Q: The target is the Corynebacterium lipoprotein LpqN, or possibly one domain of it: MNVIAYDKSISEAPLANATAQLEQCSAMTVEVAGITQNVTTEQRPFEADASDGYAMVQTTESGDGAPLQVYTTVAEKNGVIVTIGVSTADEASIQAVNDTLDMILERV

The starting design is a 94-residue minibinder: EEVVFYIDGEEITVPFPENESELMVVNKKTGEIDLFLKDEDGEVLRVILKDGEIIYDGDYSESILRRIYQTLARFNPMPGERKFGDETVTLRPN

Here is the predicted structure of the unmutated complex.
Amino acid sequence: MNVIAYDKSISEAPLANATAQLEQCSAMTVEVAGITQNVTTEQRPFEADASDGYAMVQTTESGDGAPLQVYTTVAEKNGVIVTIGVSTADEASIQAVNDTLDMILERV
Amino acid sequence: EEVVFYIDGEEITVPFPENESELMVVNKKTGEIDLFLKDEDGEVLRVILKDGEIIYDGDYSESILRRIYQTLARFNPMPGERKFGDETVTLRPN
């Protein structure tokens, strides 16, 4: 069992922060362990039974690595926020993620 | 193939079929987070964020920790610096 301290702010308001990124049409720089990634975000259709939510494709690019595209969807319902990401933004994987989201939203 | 988490004592089971995927569930009432990471081989790691601590059973490795930190940053893109153990994650809007 591994126990690691973290800044609690990283767990706060994930839906609001994702929304702010989309509204800014955001490019962001993310630095982890001295490695810098450029992240850009493009909105995708969101059609889920939730009080609020978004879907997006995020492209991450390191200076010397291949770009990675991740499909991410986030939804809030009944005091629960659900976020699902997949490292393949193809049609079948996006559908599988959205189906899982729908099942969760039916049960919360 | 499936993951199980609990919201207010109610068990929820859902399929989690895609390799190289992540599922994060935040309970706003408690502030607790369940994070499920599925690797390219289909192995699932459950990570709990609770009371300022990241808790998981599995290999303590730099690559696993980096994936956890990168996933959290992607799923909650907050400008500023945040600490995860001895590491700092920095997000700067362009």

Where do they meet?

A: Binder strands 3, 6 and 8 pair with the target's backbone around Ile81 to Gly85, Asn2 to Ile4, and Thr29 to Glu31, respectively. The binder's helix and the following loop lie against target Ile10, Pro14 and Asn17. All structures and outcomes here are computed predictions, not measurements.

Q: With that as the baseline, what do the binder edits Ile54→Met and Phe75→Tyr do?

A: Ile54, in strand 6, pairs with target Ile4 and touches target Tyr6, while helix residue Phe75 rests on target Thr72, Thr83 and Gly85. The variant is a better predicted binder and becomes the baseline. Met54 keeps the pairing, and Tyr75 shifts to target Pro14. Its hydroxyl may favor that placement, but neither edit can be credited alone.

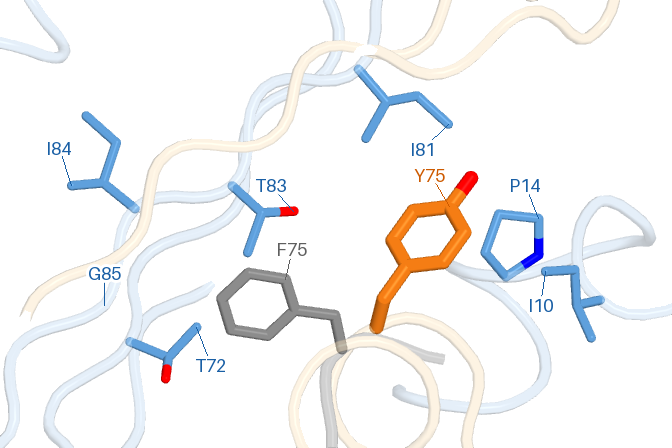
Phe75→Tyr, with the old side chain gray, the new one orange, and target residues including Pro14, Thr72 and Thr83 blue. These views use one predicted model apiece and draw its polar contacts as dashes; only those that persist from model to model count as bonds in the text.

Q: What about Met24→Ile and Glu53→Leu?

A: Met24, in strand 3, pairs with and lies against target Thr83; Glu53, in strand 6, touches target Val3. Predicted affinity is about the same, so the baseline stays. Ile24 keeps only the backbone bond, while Leu53 adds target Ala5, so lost and gained packing may cancel.

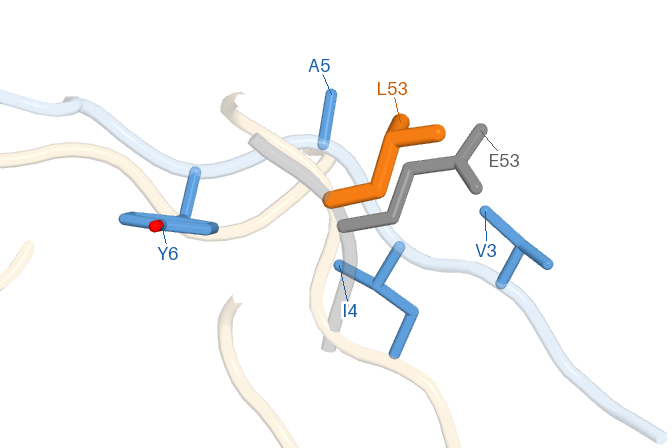
Glu53→Leu beside target Val3 and Ala5.

Q: And Glu20→Leu with Asn94→Gln?

A: Loop residue Glu20 bonds to target Ser87 through its backbone, and terminal Asn94 meets target Ala27, Met28 and Thr29. The prediction is level, and neither edit is kept. Leu20 trades its bonds for packing around target Ile84 and Val97, perhaps an even exchange. Gln94 adds a hydrogen bond to target Asn38.

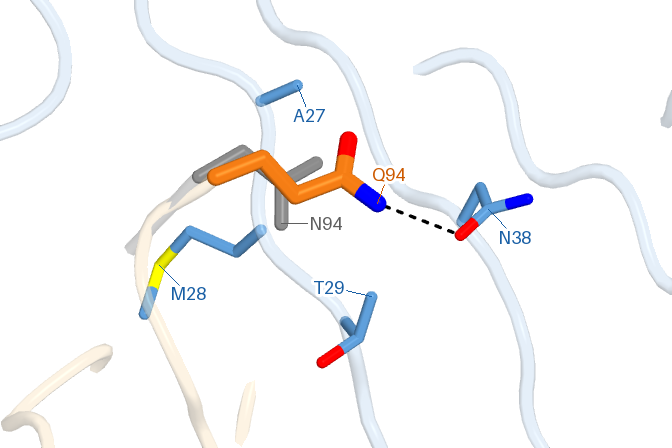
Asn94→Gln with target Ala27, Met28, Thr29 and Asn38.

Q: How do Met54→Glu and Leu72→Asp fare?

A: Met54 sits against target Ile4, and helix residue Leu72 against target Ile10. This variant is expected to be a much weaker binder and is dropped. Both new residues still touch those partners, but position 54 loses its backbone pairing. Placing carboxylates against hydrophobic side chains probably costs them water without compensation.

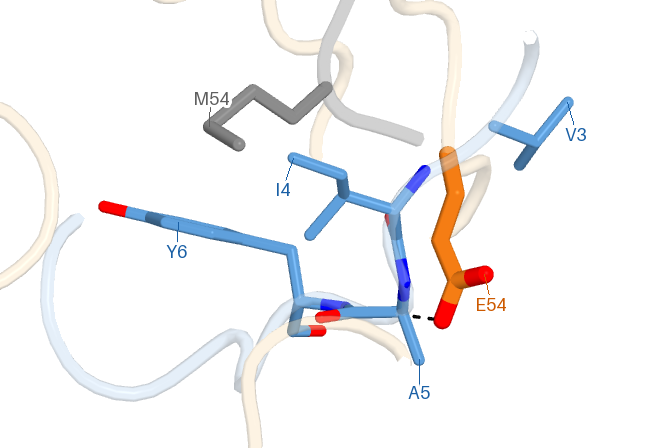
Met54→Glu near target Ile4 and Tyr6, with the old binder laid onto the new pose.

Q: What happens with Val14→Leu and Pro77→Trp?

A: Val14, in strand 2, touches target Ile104; loop residue Pro77 nestles against target Asn17, Ala18 and Gln21. The pair is expected to reduce affinity and is discarded. Leu14 adds target Arg107, while Trp77 moves to target Met28, Val30 and Val39. Those contacts may not repay the loss of proline's compact fit and rigidity.

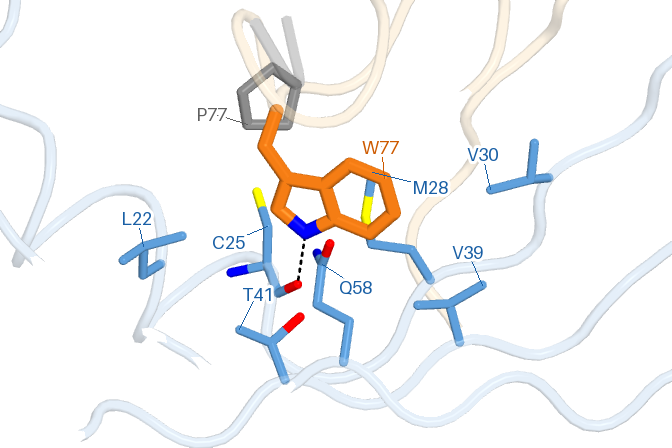
Pro77→Trp among target Cys25, Met28, Val30 and Val39.

Q: What of Glu22→Lys and Lys83→Met?

A: Glu22, in strand 3, pairs with target Gly85, and Lys83, in strand 7, with target Asp7. Predicted binding hardly moves, leaving the baseline in place. Both pairings survive, plausibly because backbone bonds can tolerate a change in side-chain charge.

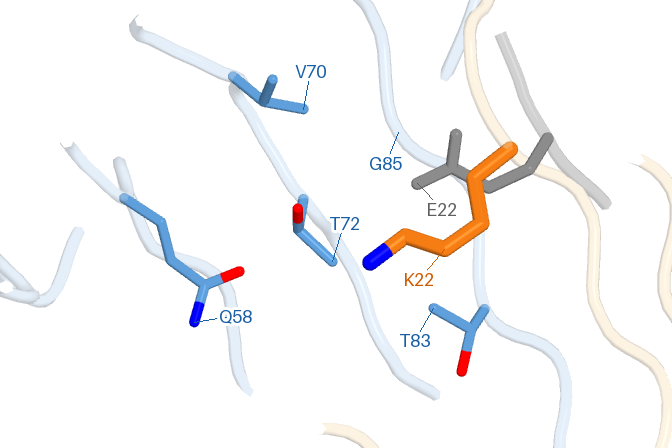
Glu22→Lys near target Thr83 and Gly85.

Q: Suppose Met24→Ile and Asn94→Gln are combined?

A: Met24 contacts target Thr83, and Asn94 target Ala27 through Thr29. The variant roughly ties in the prediction and is not adopted. Ile24 loses its packing and Gln94 lacks the hydrogen bond to target Thr29, but both keep their backbone pairing, which may be enough here.

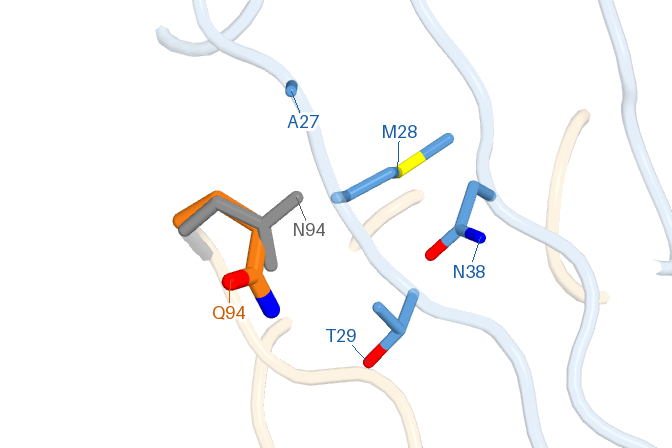
Asn94→Gln beside target Ala27, Met28 and Thr29.

Q: How about Val26→Ala and Gln70→Pro?

A: Val26, in strand 3, pairs with target Ile81, and helix residue Gln70 hydrogen-bonds to target Gln37. This one comes out behind in the prediction and is set aside. Ala26 still pairs, but Pro70 only grazes its partner. Proline may disturb the helix, and alanine favors strands less than valine does.

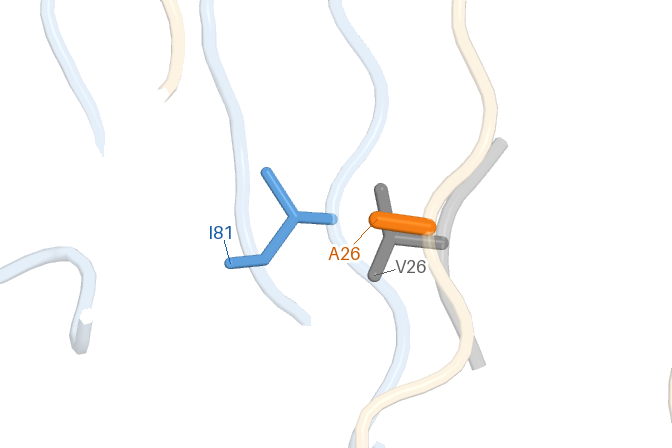
Val26→Ala next to target Ile81.

Q: What do Arg74→Gln and Gly85→Tyr do?

A: Helix residue Arg74 lies on target Gln58 and Val70; the binder's Gly85, in a loop, pairs with target Ala5. The result is a poorer predicted binder, so the baseline holds. Yet Gln74 hydrogen-bonds to target Gln58 and Thr72, and Tyr85 adds target Ile4. These gains don't explain the outcome; the loop may need glycine's flexibility.

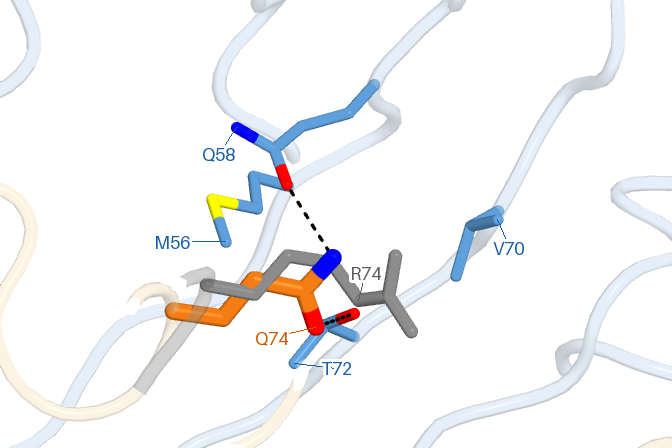
Arg74→Gln with target Met56, Gln58, Val70 and Thr72.

Q: And Glu22→Tyr with Val26→Gln?

A: Both sit in strand 3, paired with target Gly85 and Ile81 respectively. Together the edits are expected to enhance affinity, and this becomes the baseline. With the pairing intact, Tyr22 adds packing against target Thr83, while Gln26 lies along target Ile81 and hydrogen-bonds to the backbone of target Ser11. Either could reinforce the strand. Binder Glu20 also settles against target Ile84 and Thr100.

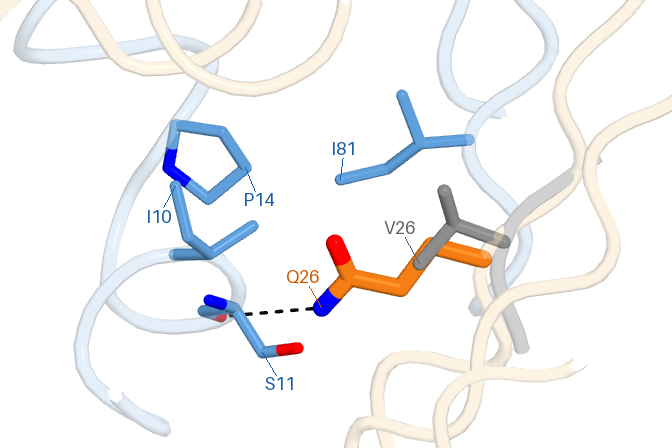
Val26→Gln among target Ile10, Ser11, Pro14 and Ile81.

Q: What about Tyr75→Met and Asn94→Thr?

A: In this baseline, Tyr75 touches target Pro14 and Asn94 pairs with target Ala27. The variant is expected to be a weaker binder and is not kept. Met75 turns to target Thr83, while Thr94 adds target Met28 and Thr29. Losing the ring against proline may matter, although the terminal edit could also contribute.

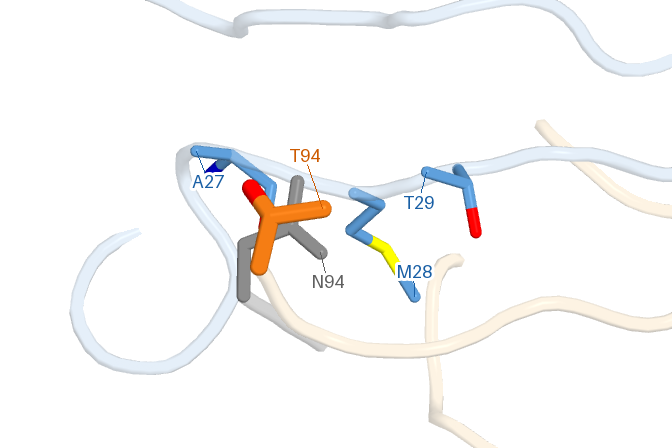
Asn94→Thr beside target Ala27, Met28 and Thr29.

Q: How do Ile55→Thr and Asn76→Tyr fare?

A: Ile55, in strand 6, touches target Met1. Loop residue Asn76 hydrogen-bonds to target Asn17 and the backbone of target Ser9, Ile10 and Glu12. The variant comes out far behind in the prediction and is dropped. Thr55 shifts to target Val3, and Tyr76 touches target Ser9 and Ile10 without any of those bonds. A bulky ring probably cannot replace the small amide's network.

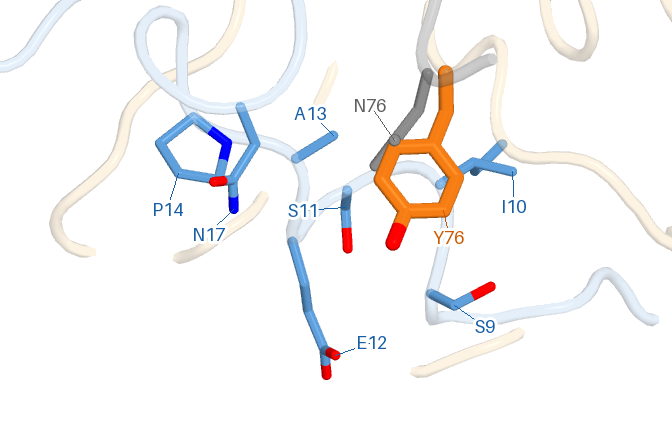
Asn76→Tyr with target Ser9, Ile10, Glu12 and Asn17.

Q: What happens with Gln26→Val and Met54→Ile?

A: These restore starting residues, where Gln26 bridges target Ser11 and Ile81 and Met54 rests on target Ile4. The reversal is a poorer predicted binder, so the baseline stands. Val26 loses target Ser11, while Ile54 regains target Tyr6. At least one of the earlier edits therefore seems useful, perhaps through glutamine's hydrogen bond.

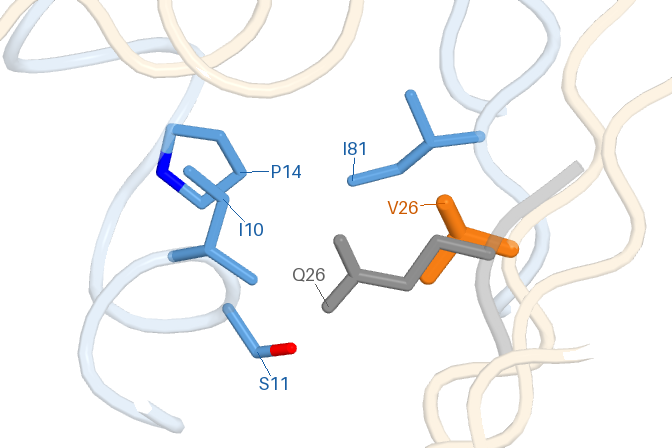
Gln26→Val near target Ser11 and Ile81.

Q: What of Glu20→Tyr and Tyr69→Phe?

A: Glu20 now contacts target Ile84, Val97 and Thr100, while helix residue Tyr69 just brushes target Ile4. Expected affinity is essentially unchanged, and neither edit carries forward. Tyr20 adds target Val86 and bonds to the backbone of target Ala96 and Val97; Phe69 closes onto target Ile4. The extra contacts bring no evident benefit.

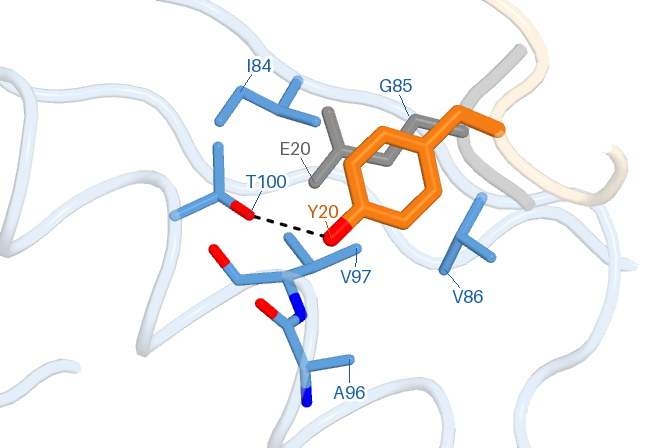
Glu20→Tyr among target Ile84, Val86, Val97 and Thr100.

Q: And Tyr22→His with Leu23→Tyr?

A: In strand 3, Tyr22 covers target Thr83 and Gly85, while Leu23 only skims its target neighbors, including Ile84 and Ile104. The edits are expected to reduce affinity and are discarded. His22 loses target Thr83, and Tyr23 presses against target Ile84, Thr100 and Ile104. The smaller ring may cover too little, or the larger one may crowd binder Glu20.

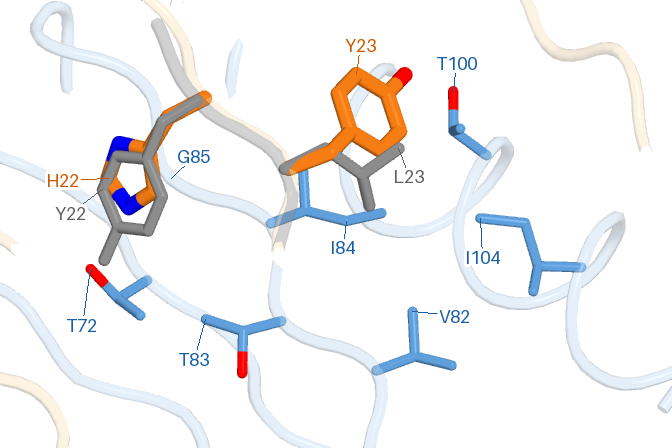
Tyr22→His and Leu23→Tyr with target Thr83, Ile84, Thr100 and Ile104.

Q: How about Gly58→Tyr and Asn94→Leu?

A: Loop residue Gly58 bonds through its backbone to target Asn2, and Asn94 pairs with target Ala27. This comes out behind in the prediction, so the baseline remains. Tyr58 loses its bond, while Leu94 adds target Met28 and Thr29. The loop may accommodate a large side chain poorly.

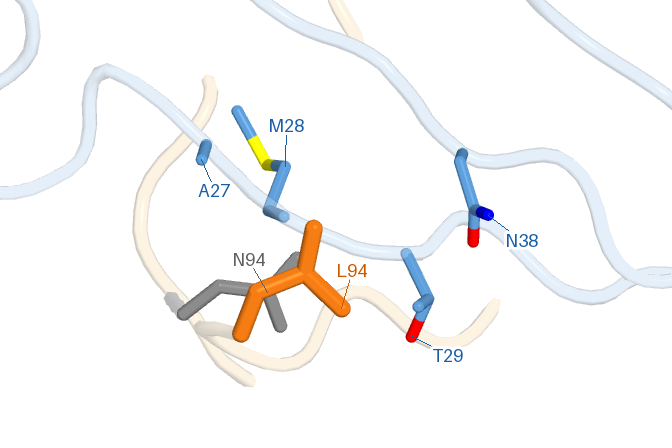
Asn94→Leu beside target Ala27, Met28 and Thr29.

Q: What do Leu49→Ile and Asp51→Glu do?

A: Leu49, in strand 5, leans on target Tyr6; loop residue Asp51 scarcely reaches target Tyr6 and Lys8. The variant is a poorer predicted binder and is set aside. Ile49 keeps its partner and Glu51 remains peripheral, so the local contacts offer little explanation.

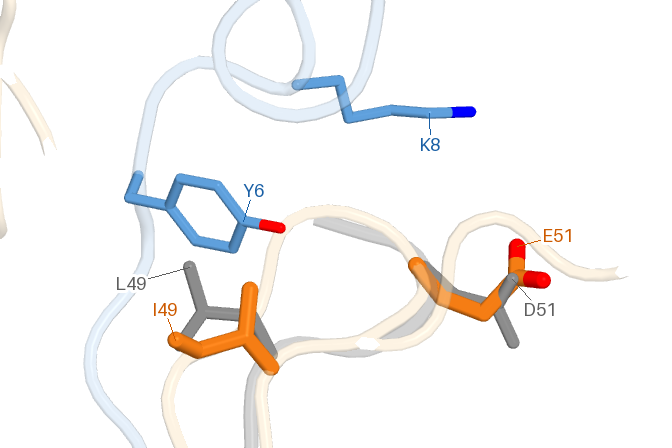
Leu49→Ile and Asp51→Glu near target Tyr6 and Lys8.

Q: What about Gly52→Ala and Arg66→His?

A: Loop residue Gly52 pairs with target Tyr6, and helix residue Arg66 touches target Ala33. This is expected to be a weaker binder and is not adopted. Ala52 keeps the pairing and adds target Lys8, while His66 moves to target Val32. Alanine may strain a turn suited to glycine, though its effect isn't isolated.

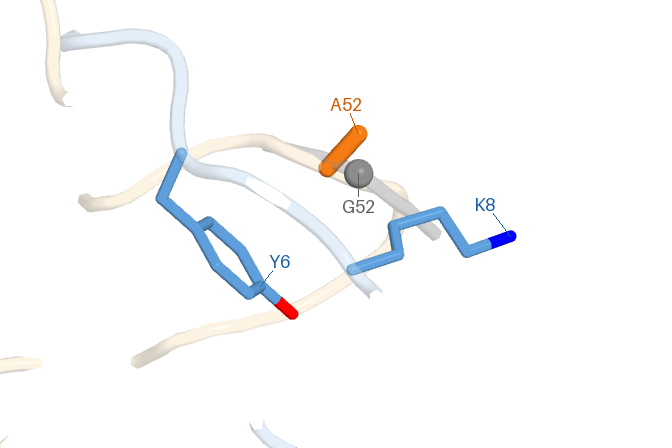
Gly52→Ala beside target Tyr6 and Lys8.

Q: Which design is best overall?

A: The one carrying Glu22→Tyr, Val26→Gln, Ile54→Met and Phe75→Tyr. It is a far better predicted binder than the start, with a confidently modelled interface. Its sequence is: EEVVFYIDGEEITVPFPENESYLMVQNKKTGEIDLFLKDEDGEVLRVILKDGEMIYDGDYSESILRRIYQTLARYNPMPGERKFGDETVTLRPN

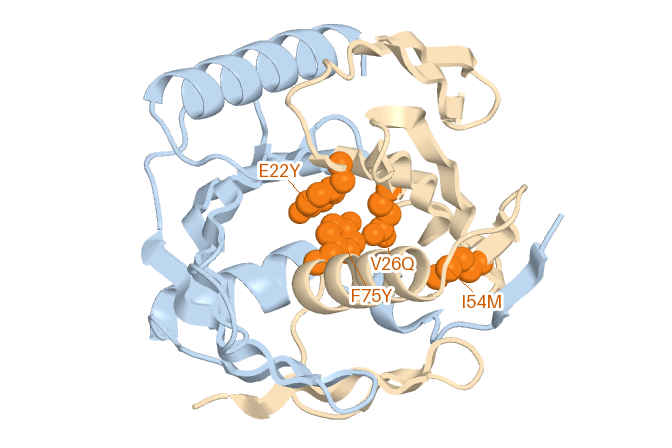
The whole final complex, with the target pale blue, the binder pale orange, and side chains that differ from the start as orange spheres.

Q: So what does this target want from a binder?

A: The predictions favor backbone pairing along binder strands 3, 6 and 8, reinforced by side chains that suit their neighbors. That means tyrosine at 22 over target Thr83, glutamine at 26 reaching target Ser11, and hydrophobic residues at 54 and 72 against target Ile4 and Ile10. Where the binder's helix ends, they favor tyrosine at 75 on target Pro14, a small hydrogen-bonding amide at 76 and compact proline at 77.

They most strongly disfavor the variants with acids at 54 and 72 or a bulky ring at 76. Proline within the helix and replacements for binder glycines 52, 58 and 85 also look best avoided. Because the edits come in pairs, each preference is an inference, and extra contacts alone often fail to improve predicted binding.